An arginine flanked by aspartates, a leucine and a tyrosine marks a loop of the target, a peptidase inhibitor I78 family protein from Pseudomonas. The binder is an antibody Fv modelled against this loop. No experimental data support the structures or binding outcomes described here; all are predictions.

Target sequence: MTTDILGPVRHIIGSRYVETVQAYALELTGLKAVRIVKGDADLRDYRPDQLRIYMDDSGFITNLANA

Starting binder: VH: QVQLVQSGAEVKKPGSSVKVSCKASGGTSTKNLISWVRQAPGQGLEYLGYILDFIDETRYNQKFKGRVTITADKSTSTAYMELSSLRSEDTAVYYCAREPIVVDGDGGLAYWGQGTMVTVSS VL: DVVMTQSPLSLPVTLGQPASISCRSSQSLLNDYGNTWLYWFQQRPGQSPRRLIYKVSNRASGVPDRFSGSGSGTDFTLKISRVEAEDVGVYYCMQALQSPSTFGQGTKLEIK

Computed backbone of the complex, before any changes:
Amino acid sequence: MTTDILGPVRHIIGSRYVETVQAYALELTGLKAVRIVKGDADLRDYRPDQLRIYMDDSGFITNLANA
Amino acid sequence: QVQLVQSGAEVKKPGSSVKVSCKASGGTSTKNLISWVRQAPGQGLEYLGYILDFIDETRYNQKFKGRVTITADKSTSTAYMELSSLRSEDTAVYYCAREPIVVDGDGGLAYWGQGTMVTVSS
Amino acid sequence: DVVMTQSPLSLPVTLGQPASISCRSSQSLLNDYGNTWLYWFQQRPGQSPRRLIYKVSNRASGVPDRFSGSGSGTDFTLKISRVEAEDVGVYYCMQALQSPSTFGQGTKLEIK
């Protein structure tokens, strides 16, 4: 069973994204990079040390993934 | 190598739904992109959408306006595509395609199923 | 949607001669990761599609070296240096910059 590395930051889902969130989320997850995912961007480019932050058109965080 | 075997041909009435399966054998990847593509008789290829089976993320062609649902069952290595509210213009061969997701992978449609003919007629 | 436009749509070729197929996208296919996810597929009569080229110029496993891909940005080319009888079929380019992935119209290659 893998540890849920996103657990420490799942509380940010539903909040407005601001740029300082990146450093906060990377610190708490131990991940190395952030990708902001908006709209219909293709999801093929996988990075094992990356945090995906999904955002709606209003700038709110809707989901997180390690991918 | 990976082999993809799809469920058999279907004949459907307008307004009904169809669910096509795609079972993979071989290969060892636990992270896969599974795509669905169709080809109407005498026509080109049209992308329906995909699923990333390890994070359950999907992307759909909006042309179908929510009529398409793509799912995957990792325990059986089987992906499914369901198309609802069928119309005569949905008559086509439906293909699944699969590739492992790796760092700096090719991201493409590496293995293709044999195709499933779906005929929609009254 | 990113529109992919192929030319020619019909390509009669003499055996042993070169063939060239053009694919143009409605916007640059270079993504934020520095990748250009441009593919070429071959579909022989009565068969499923087969991947020939990925990321513009990389041949898939088992594809003969007479096939080559090139291009950047919005302009891409598939070349067959010496056409053989087994090359008969329809060729498609495809983009994977954004969803949905989209194909060109197809180029039917025939031996004349």

Binder residues carry H: (heavy) or L: (light), target residues are unprefixed, and numbering runs sequentially along each chain rather than by an antibody scheme. Each design modifies the incumbent, the best binder so far, and its substitutions are discarded unless stated otherwise.

Design 1 combines H:p.Phe54Arg and L:p.Tyr33Phe. H:Phe54 rests against Tyr46, while L:Tyr33 contacts Arg35, Asp45 and Arg47 and hydrogen-bonds to Gln50. Introduced together, the substitutions give a predicted affinity that is severely compromised. No reliable pose emerges, so contacts cannot explain the loss.

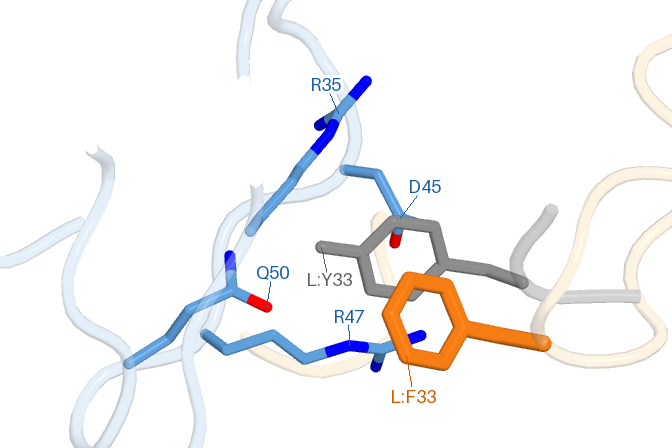
L:p.Tyr33Phe, with the old side chain gray, the new one orange, and target Arg35, Asp45, Arg47 and Gln50 blue. Dashes in these pictures mark polar contacts in a single prediction; the discussion ignores those that don't recur across predictions.

Design 2 pairs H:p.Arg59Leu with L:p.Tyr39Trp, replacing residues that lie against Leu43 and graze Arg44, respectively. The predicted outcome is a destabilized complex. H:Leu59 only brushes Asp40, L:Trp39 makes no lasting contact, and H:Lys31 and H:Phe54 leave Tyr46. Either substitution could be responsible.

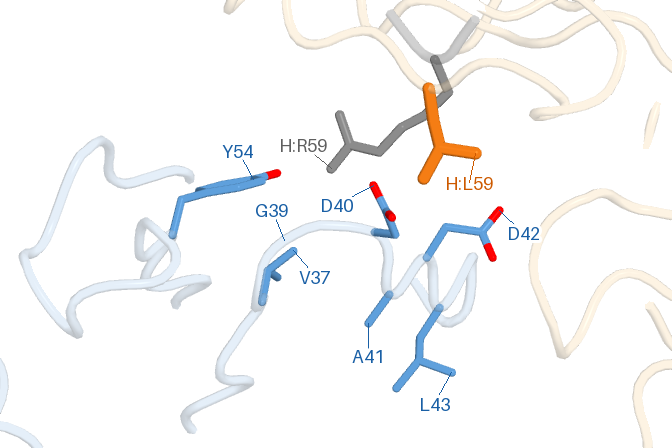
H:p.Arg59Leu beside the target stretch from Gly39 to Leu43.

Design 3 introduces H:p.Leu52Glu and H:p.Glu57Phe. H:Leu52 contacts Leu43; H:Glu57 touches Tyr54 and hydrogen-bonds to Asn63. Given this pair, predicted binding rises, and the design becomes the incumbent. H:Glu52 forms a salt bridge with Arg52 and hydrogen bonds with Tyr46 and Tyr54, while H:Phe57 lies against Tyr54. The carboxylate plausibly suits this cluster of donors and the ring its aromatic neighbour, although their contributions are not separated here.

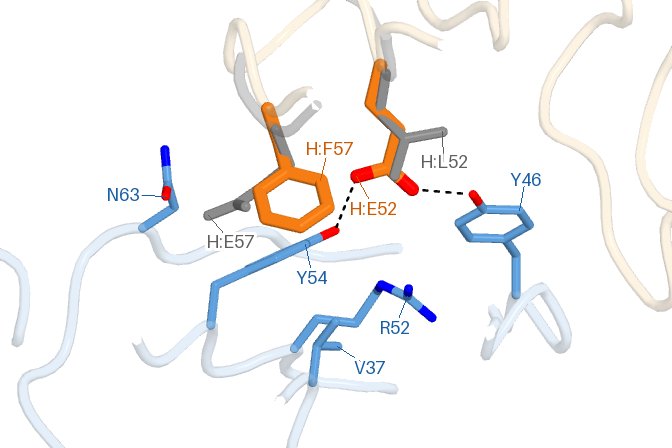
H:p.Leu52Glu and H:p.Glu57Phe near Tyr46, Arg52 and Tyr54, with the old binder overlaid on the new pose.

Design 4 carries H:p.Val103Lys, replacing a CDR-H3 valine that contacts Pro48. In the prediction, the substitution appears to boost binding, and it is carried forward. The lysine has no persistent target partner and L:Trp37 loses its hydrogen bond to Asp45, so the contacts leave the gain unexplained.

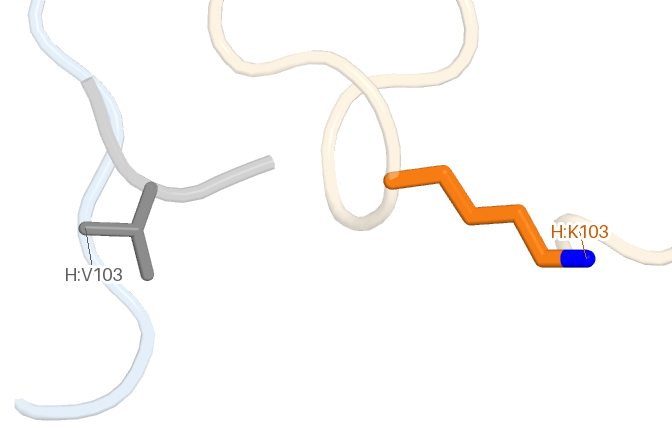
H:p.Val103Lys, with the old binder overlaid on the new pose and no target residue near enough to draw.

Design 5, H:p.Leu33Ala, shortens a CDR-H1 side chain lying against Arg44, the loop's distinctive arginine, and Tyr46. The model indicates impaired binding. Alanine scarcely reaches Tyr46, and L:Ala96 loses contact with Arg44, suggesting that leucine's bulk helps seat the loop.

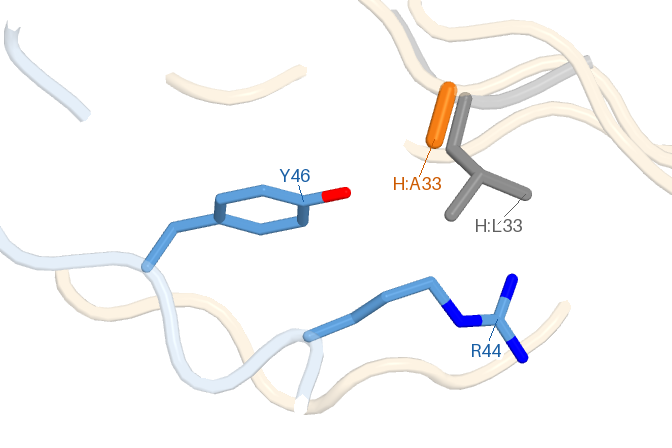
H:p.Leu33Ala with Arg44 and Tyr46.

Design 6, L:p.Ser101Pro, replaces a CDR-L3 serine that hydrogen-bonds to Arg44. Compared with the incumbent, this binder shows a loss of predicted affinity. Proline only skims Asp42 and Arg44, and its lack of a hydroxyl is the likely cost.

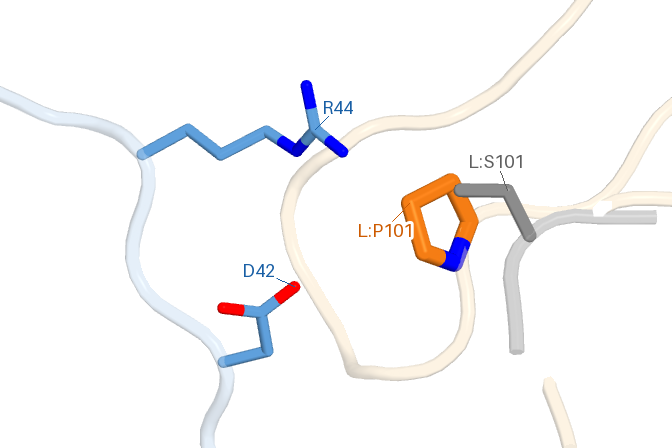
L:p.Ser101Pro with Asp42 and Arg44.

Design 7 combines H:p.Leu33Ala, at the Arg44 and Tyr46 contact, with L:p.Asn35Tyr, at a hydrogen bond to Asp45. Introduced into the binder, they compromise predicted affinity. H:Ala33 retains only Tyr46, and L:Tyr35 hardly meets Arg35 or Asp45. Removing the leucine may suffice to explain this, as in design 5.

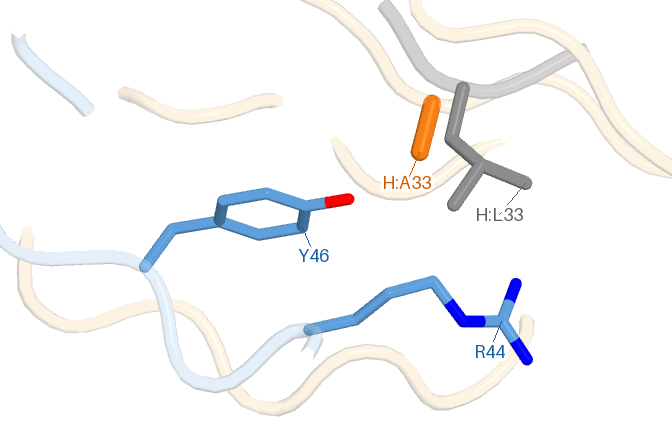
The H:p.Leu33Ala substitution of this pair, beside Arg44 and Tyr46.

Design 8, H:p.Phe57Leu, alters the CDR-H2 ring covering Val37 and Tyr54. The computed outcome is a strongly destabilized complex. Leucine keeps Tyr54 but misses Val37, and H:Glu52 loses its salt bridge to Arg52. The broad ring probably both fills this patch and supports the adjoining polar network.

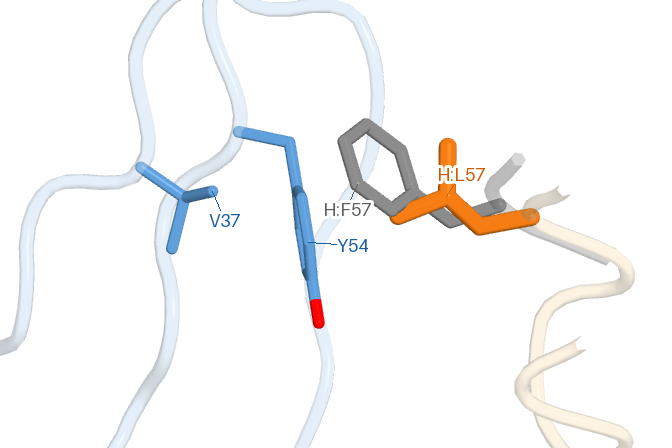
H:p.Phe57Leu with Val37 and Tyr54.

Design 9 joins H:p.Arg59Ser and L:p.Ser101Thr. In the incumbent, H:Arg59 hydrogen-bonds to the backbone of Gly39 and Ala41, and L:Ser101 to Arg44. Given both substitutions, predicted binding drops sharply. Threonine preserves the Arg44 bond, but H:Ser59 merely grazes Asp40, and CDR-L3 loses backbone bonds to Asp40 and Asp42. Losing arginine's reach seems the likelier cause, though it is not isolated.

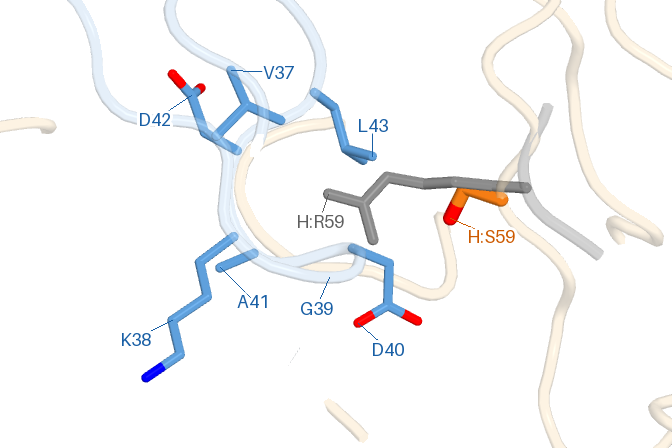
H:p.Arg59Ser alongside Val37 through Leu43.

Design 10 couples H:p.Leu33Ala with L:p.Ala96Ser; both original residues contact Arg44, and the leucine also meets Tyr46. By the calculation, the pair appears to compromise binding. L:Ser96 gains a hydrogen bond to Arg44, which apparently cannot offset the diminished packing at H:Ala33 and a lost bond between L:Asn35 and Asp45.

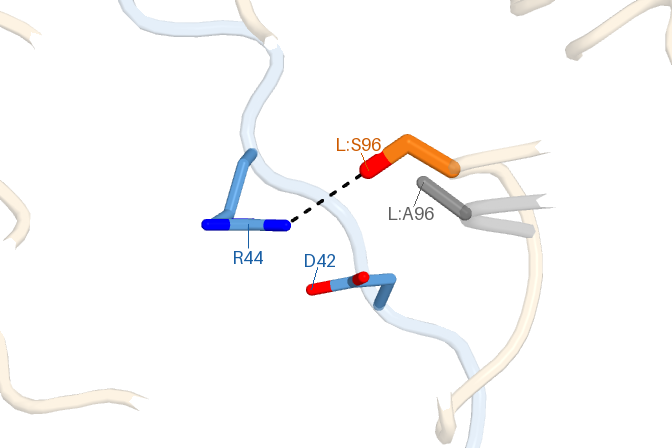
L:p.Ala96Ser with Asp42 and Arg44.

Design 11 tests H:p.Phe54Arg alone, where the ring now lies over Ala65 and Ala67. The model returns impaired binding. Arginine finds no stable partner, and H:Glu52 loses its hydrogen bond to Tyr46. A charged side chain presumably fits this small nonpolar patch poorly.

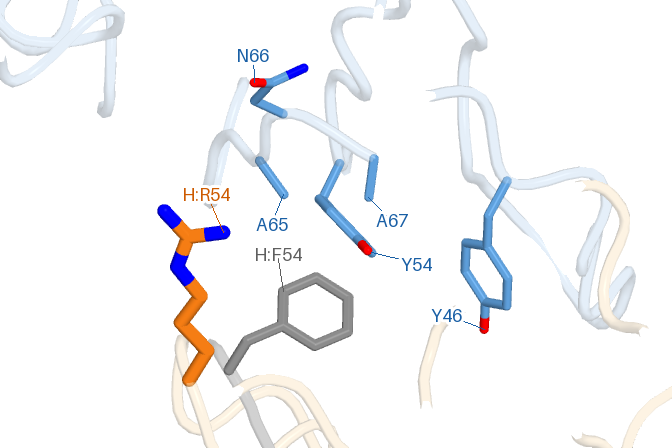
H:p.Phe54Arg near Tyr46, Ala65 and Ala67.

Design 12, L:p.Tyr33Arg, replaces a CDR-L1 ring resting on Arg35 and Asp45. Relative to the incumbent, which is retained, predicted affinity is essentially unchanged. Arginine gains a salt bridge to Asp45 and hydrogen bonds to Gln50 and the Val34 backbone, but repulsion from nearby Arg35 and Arg47 may cancel the benefit.

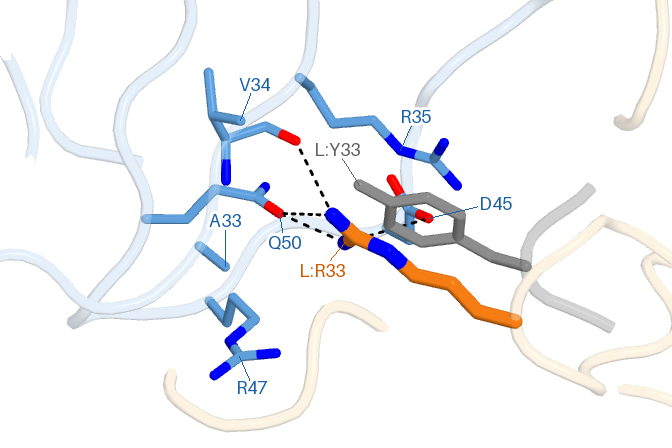
L:p.Tyr33Arg among Val34, Arg35, Asp45, Arg47 and Gln50.

Design 13 applies H:p.Glu52Leu and H:p.Phe57Glu, restoring the starting residues. H:Glu52 engages Tyr46, Arg52 and Tyr54, and H:Phe57 covers Val37 and Tyr54. Once introduced, the reversions greatly compromise predicted affinity. The earlier Leu43 and Asn63 contacts return but seem a poor exchange for the carboxylate network and aromatic packing.

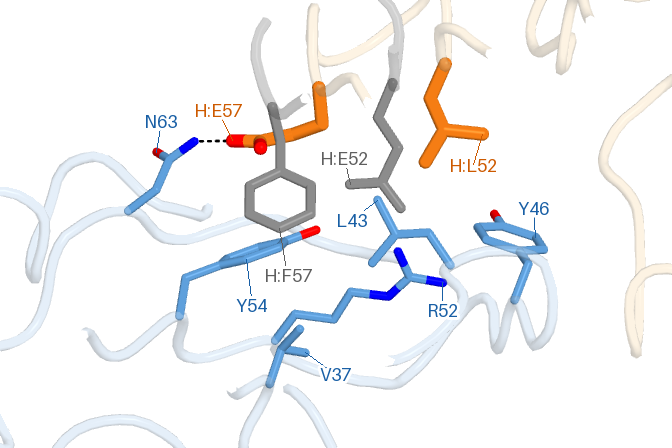
H:p.Glu52Leu and H:p.Phe57Glu with Val37, Leu43, Tyr46, Arg52, Tyr54 and Asn63.

Design 14 combines L:p.Asn35Tyr and L:p.Trp37Ala in CDR-L1. The asparagine hydrogen-bonds to Asp45, and the tryptophan lies against Arg44 and Asp45. The predicted outcome is a stabilized complex, making this the incumbent. L:Ala37 has no sustained contact, whereas L:Tyr35 rests on Asp45 and hydrogen-bonds to it and the Arg44 backbone. Removing the indole may make room for the tyrosine, which engaged little in design 7 with tryptophan present.

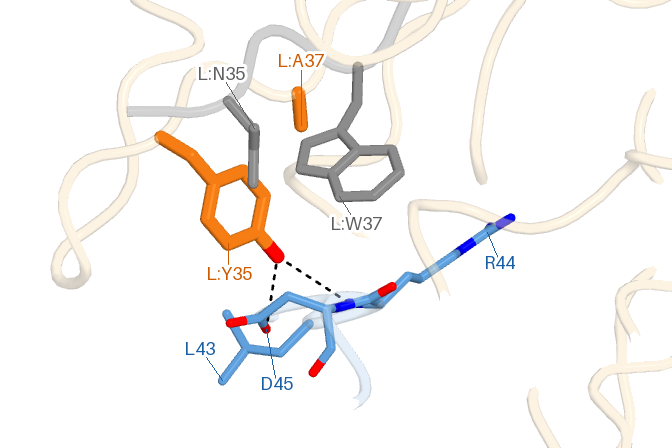
L:p.Asn35Tyr and L:p.Trp37Ala beside Leu43, Arg44 and Asp45.

Design 15, L:p.Ala96Tyr, enlarges a CDR-L3 residue touching Arg44. Given this substitution, modelled binding drops steeply. Although tyrosine adds a hydrogen bond to Arg44, packing is lost between H:Tyr47 and Arg44, H:Tyr50 and Asp42, and H:Phe54 and Tyr46. The ring probably crowds the loop out of position.

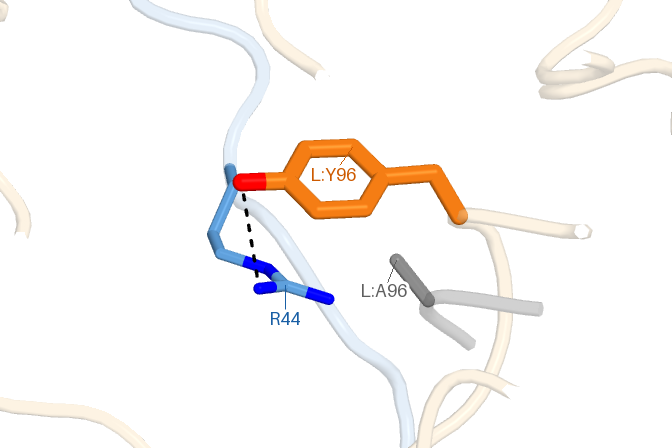
L:p.Ala96Tyr with Arg44.

Design 16 pairs H:p.Phe57Glu, at the Val37 and Tyr54 patch, with L:p.Ala96Tyr, at the Arg44 contact. As computed, the pair appears to compromise binding severely. H:Glu57 bonds to Asn63 but misses Val37, while L:Tyr96 contacts Arg44 and H:Tyr47 packing there disappears. Designs 8 and 15 suggest that both positions contribute.

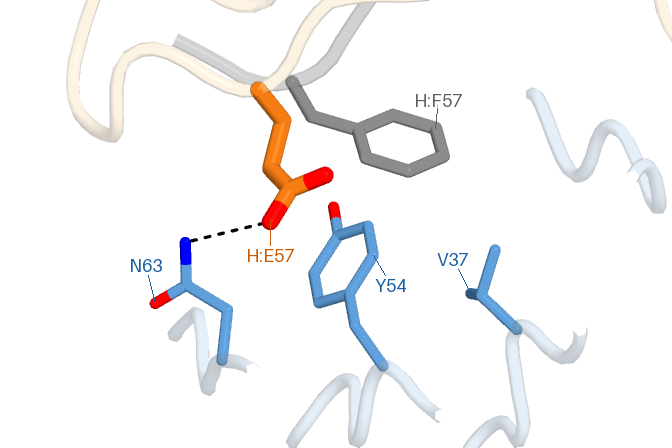
H:p.Phe57Glu with Val37, Tyr54 and Asn63.

Design 17 introduces H:p.Tyr50Ile and L:p.Ala96Ile. Both original residues touch Arg44, and the tyrosine also hydrogen-bonds to Asp42. The model reports greatly impaired binding. H:Ile50 meets Leu43 instead, L:Ile96 stays against Arg44, and H:Tyr47 disengages from that arginine. The missing phenol, added bulk beside Arg44, or both may be responsible.

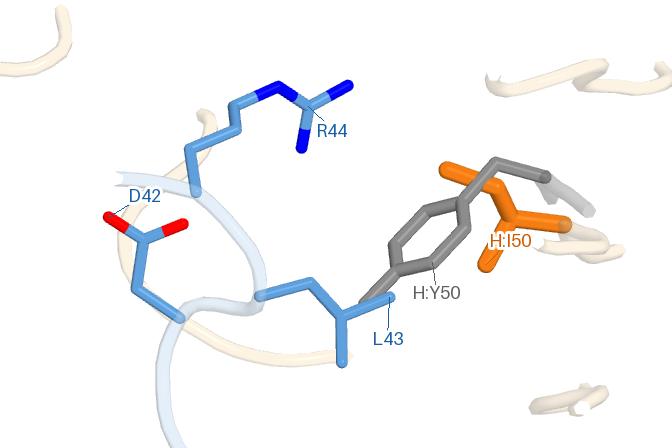
H:p.Tyr50Ile with Asp42, Leu43 and Arg44.

Design 18 combines L:p.Tyr33Met and L:p.Lys55Tyr. L:Tyr33 now contacts Arg35 and Leu43 and hydrogen-bonds to the Ile36 backbone; L:Lys55, in CDR-L2, sits near the similarly charged Arg47. Against the incumbent, this binder shows a large loss of predicted affinity. Methionine meets Arg35 and Asp45 without the backbone bond, and L:Tyr55 only brushes Arg44 and Asp45. Lost contacts plausibly outweigh any relief of repulsion, though neither substitution is isolated.

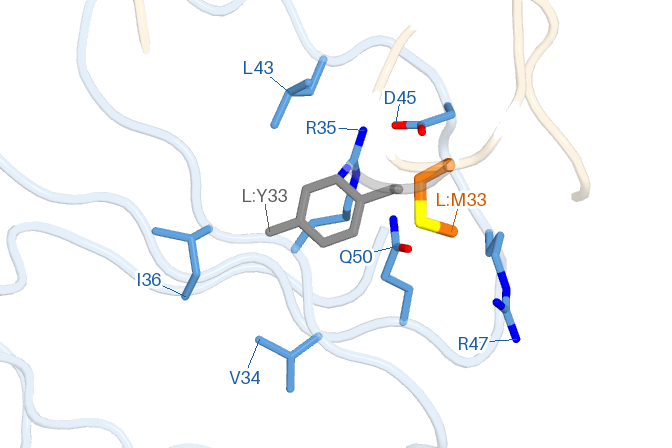
L:p.Tyr33Met near Arg35, Ile36, Leu43 and Asp45.

The best binder overall is design 14, predicted to bind far better than the start. It carries H:p.Leu52Glu, H:p.Glu57Phe, H:p.Val103Lys, L:p.Asn35Tyr and L:p.Trp37Ala.

Final binder: VH: QVQLVQSGAEVKKPGSSVKVSCKASGGTSTKNLISWVRQAPGQGLEYLGYIEDFIDFTRYNQKFKGRVTITADKSTSTAYMELSSLRSEDTAVYYCAREPIVKDGDGGLAYWGQGTMVTVSS VL: DVVMTQSPLSLPVTLGQPASISCRSSQSLLNDYGYTALYWFQQRPGQSPRRLIYKVSNRASGVPDRFSGSGSGTDFTLKISRVEAEDVGVYYCMQALQSPSTFGQGTKLEIK

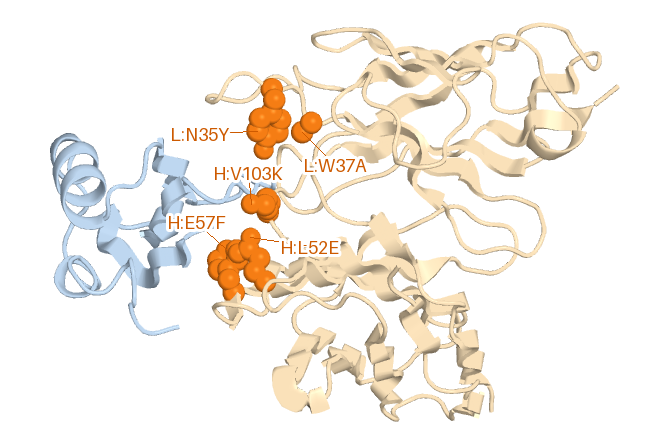
The final complex, with the target pale blue, the binder pale orange and side chains differing from the start as orange spheres.

The predictions favor a binder that encloses Arg44 without crowding it, using aliphatic bulk at H:Leu33, hydroxyls at H:Tyr47 and L:Ser101, and a small side chain at L:Ala96. Beside it, they favor a carboxylate at H:Glu52 for Tyr46, Arg52 and Tyr54, with aromatic rings at H:Phe57 over Val37 and Tyr54 and at H:Phe54 over Ala65 and Ala67. Paired substitutions lend less direct support to a long hydrogen-bond donor at H:Arg59 and to phenols at H:Tyr50, L:Tyr33 and L:Tyr35, the last accompanied by a small L:Ala37. H:Lys103 is favored without an evident contact explanation. The predictions argue against shrinking H:Leu33, removing either heavy-chain phenylalanine, replacing L:Ser101 with proline or putting a bulky residue in place of L:Ala96, even one that adds a hydrogen bond.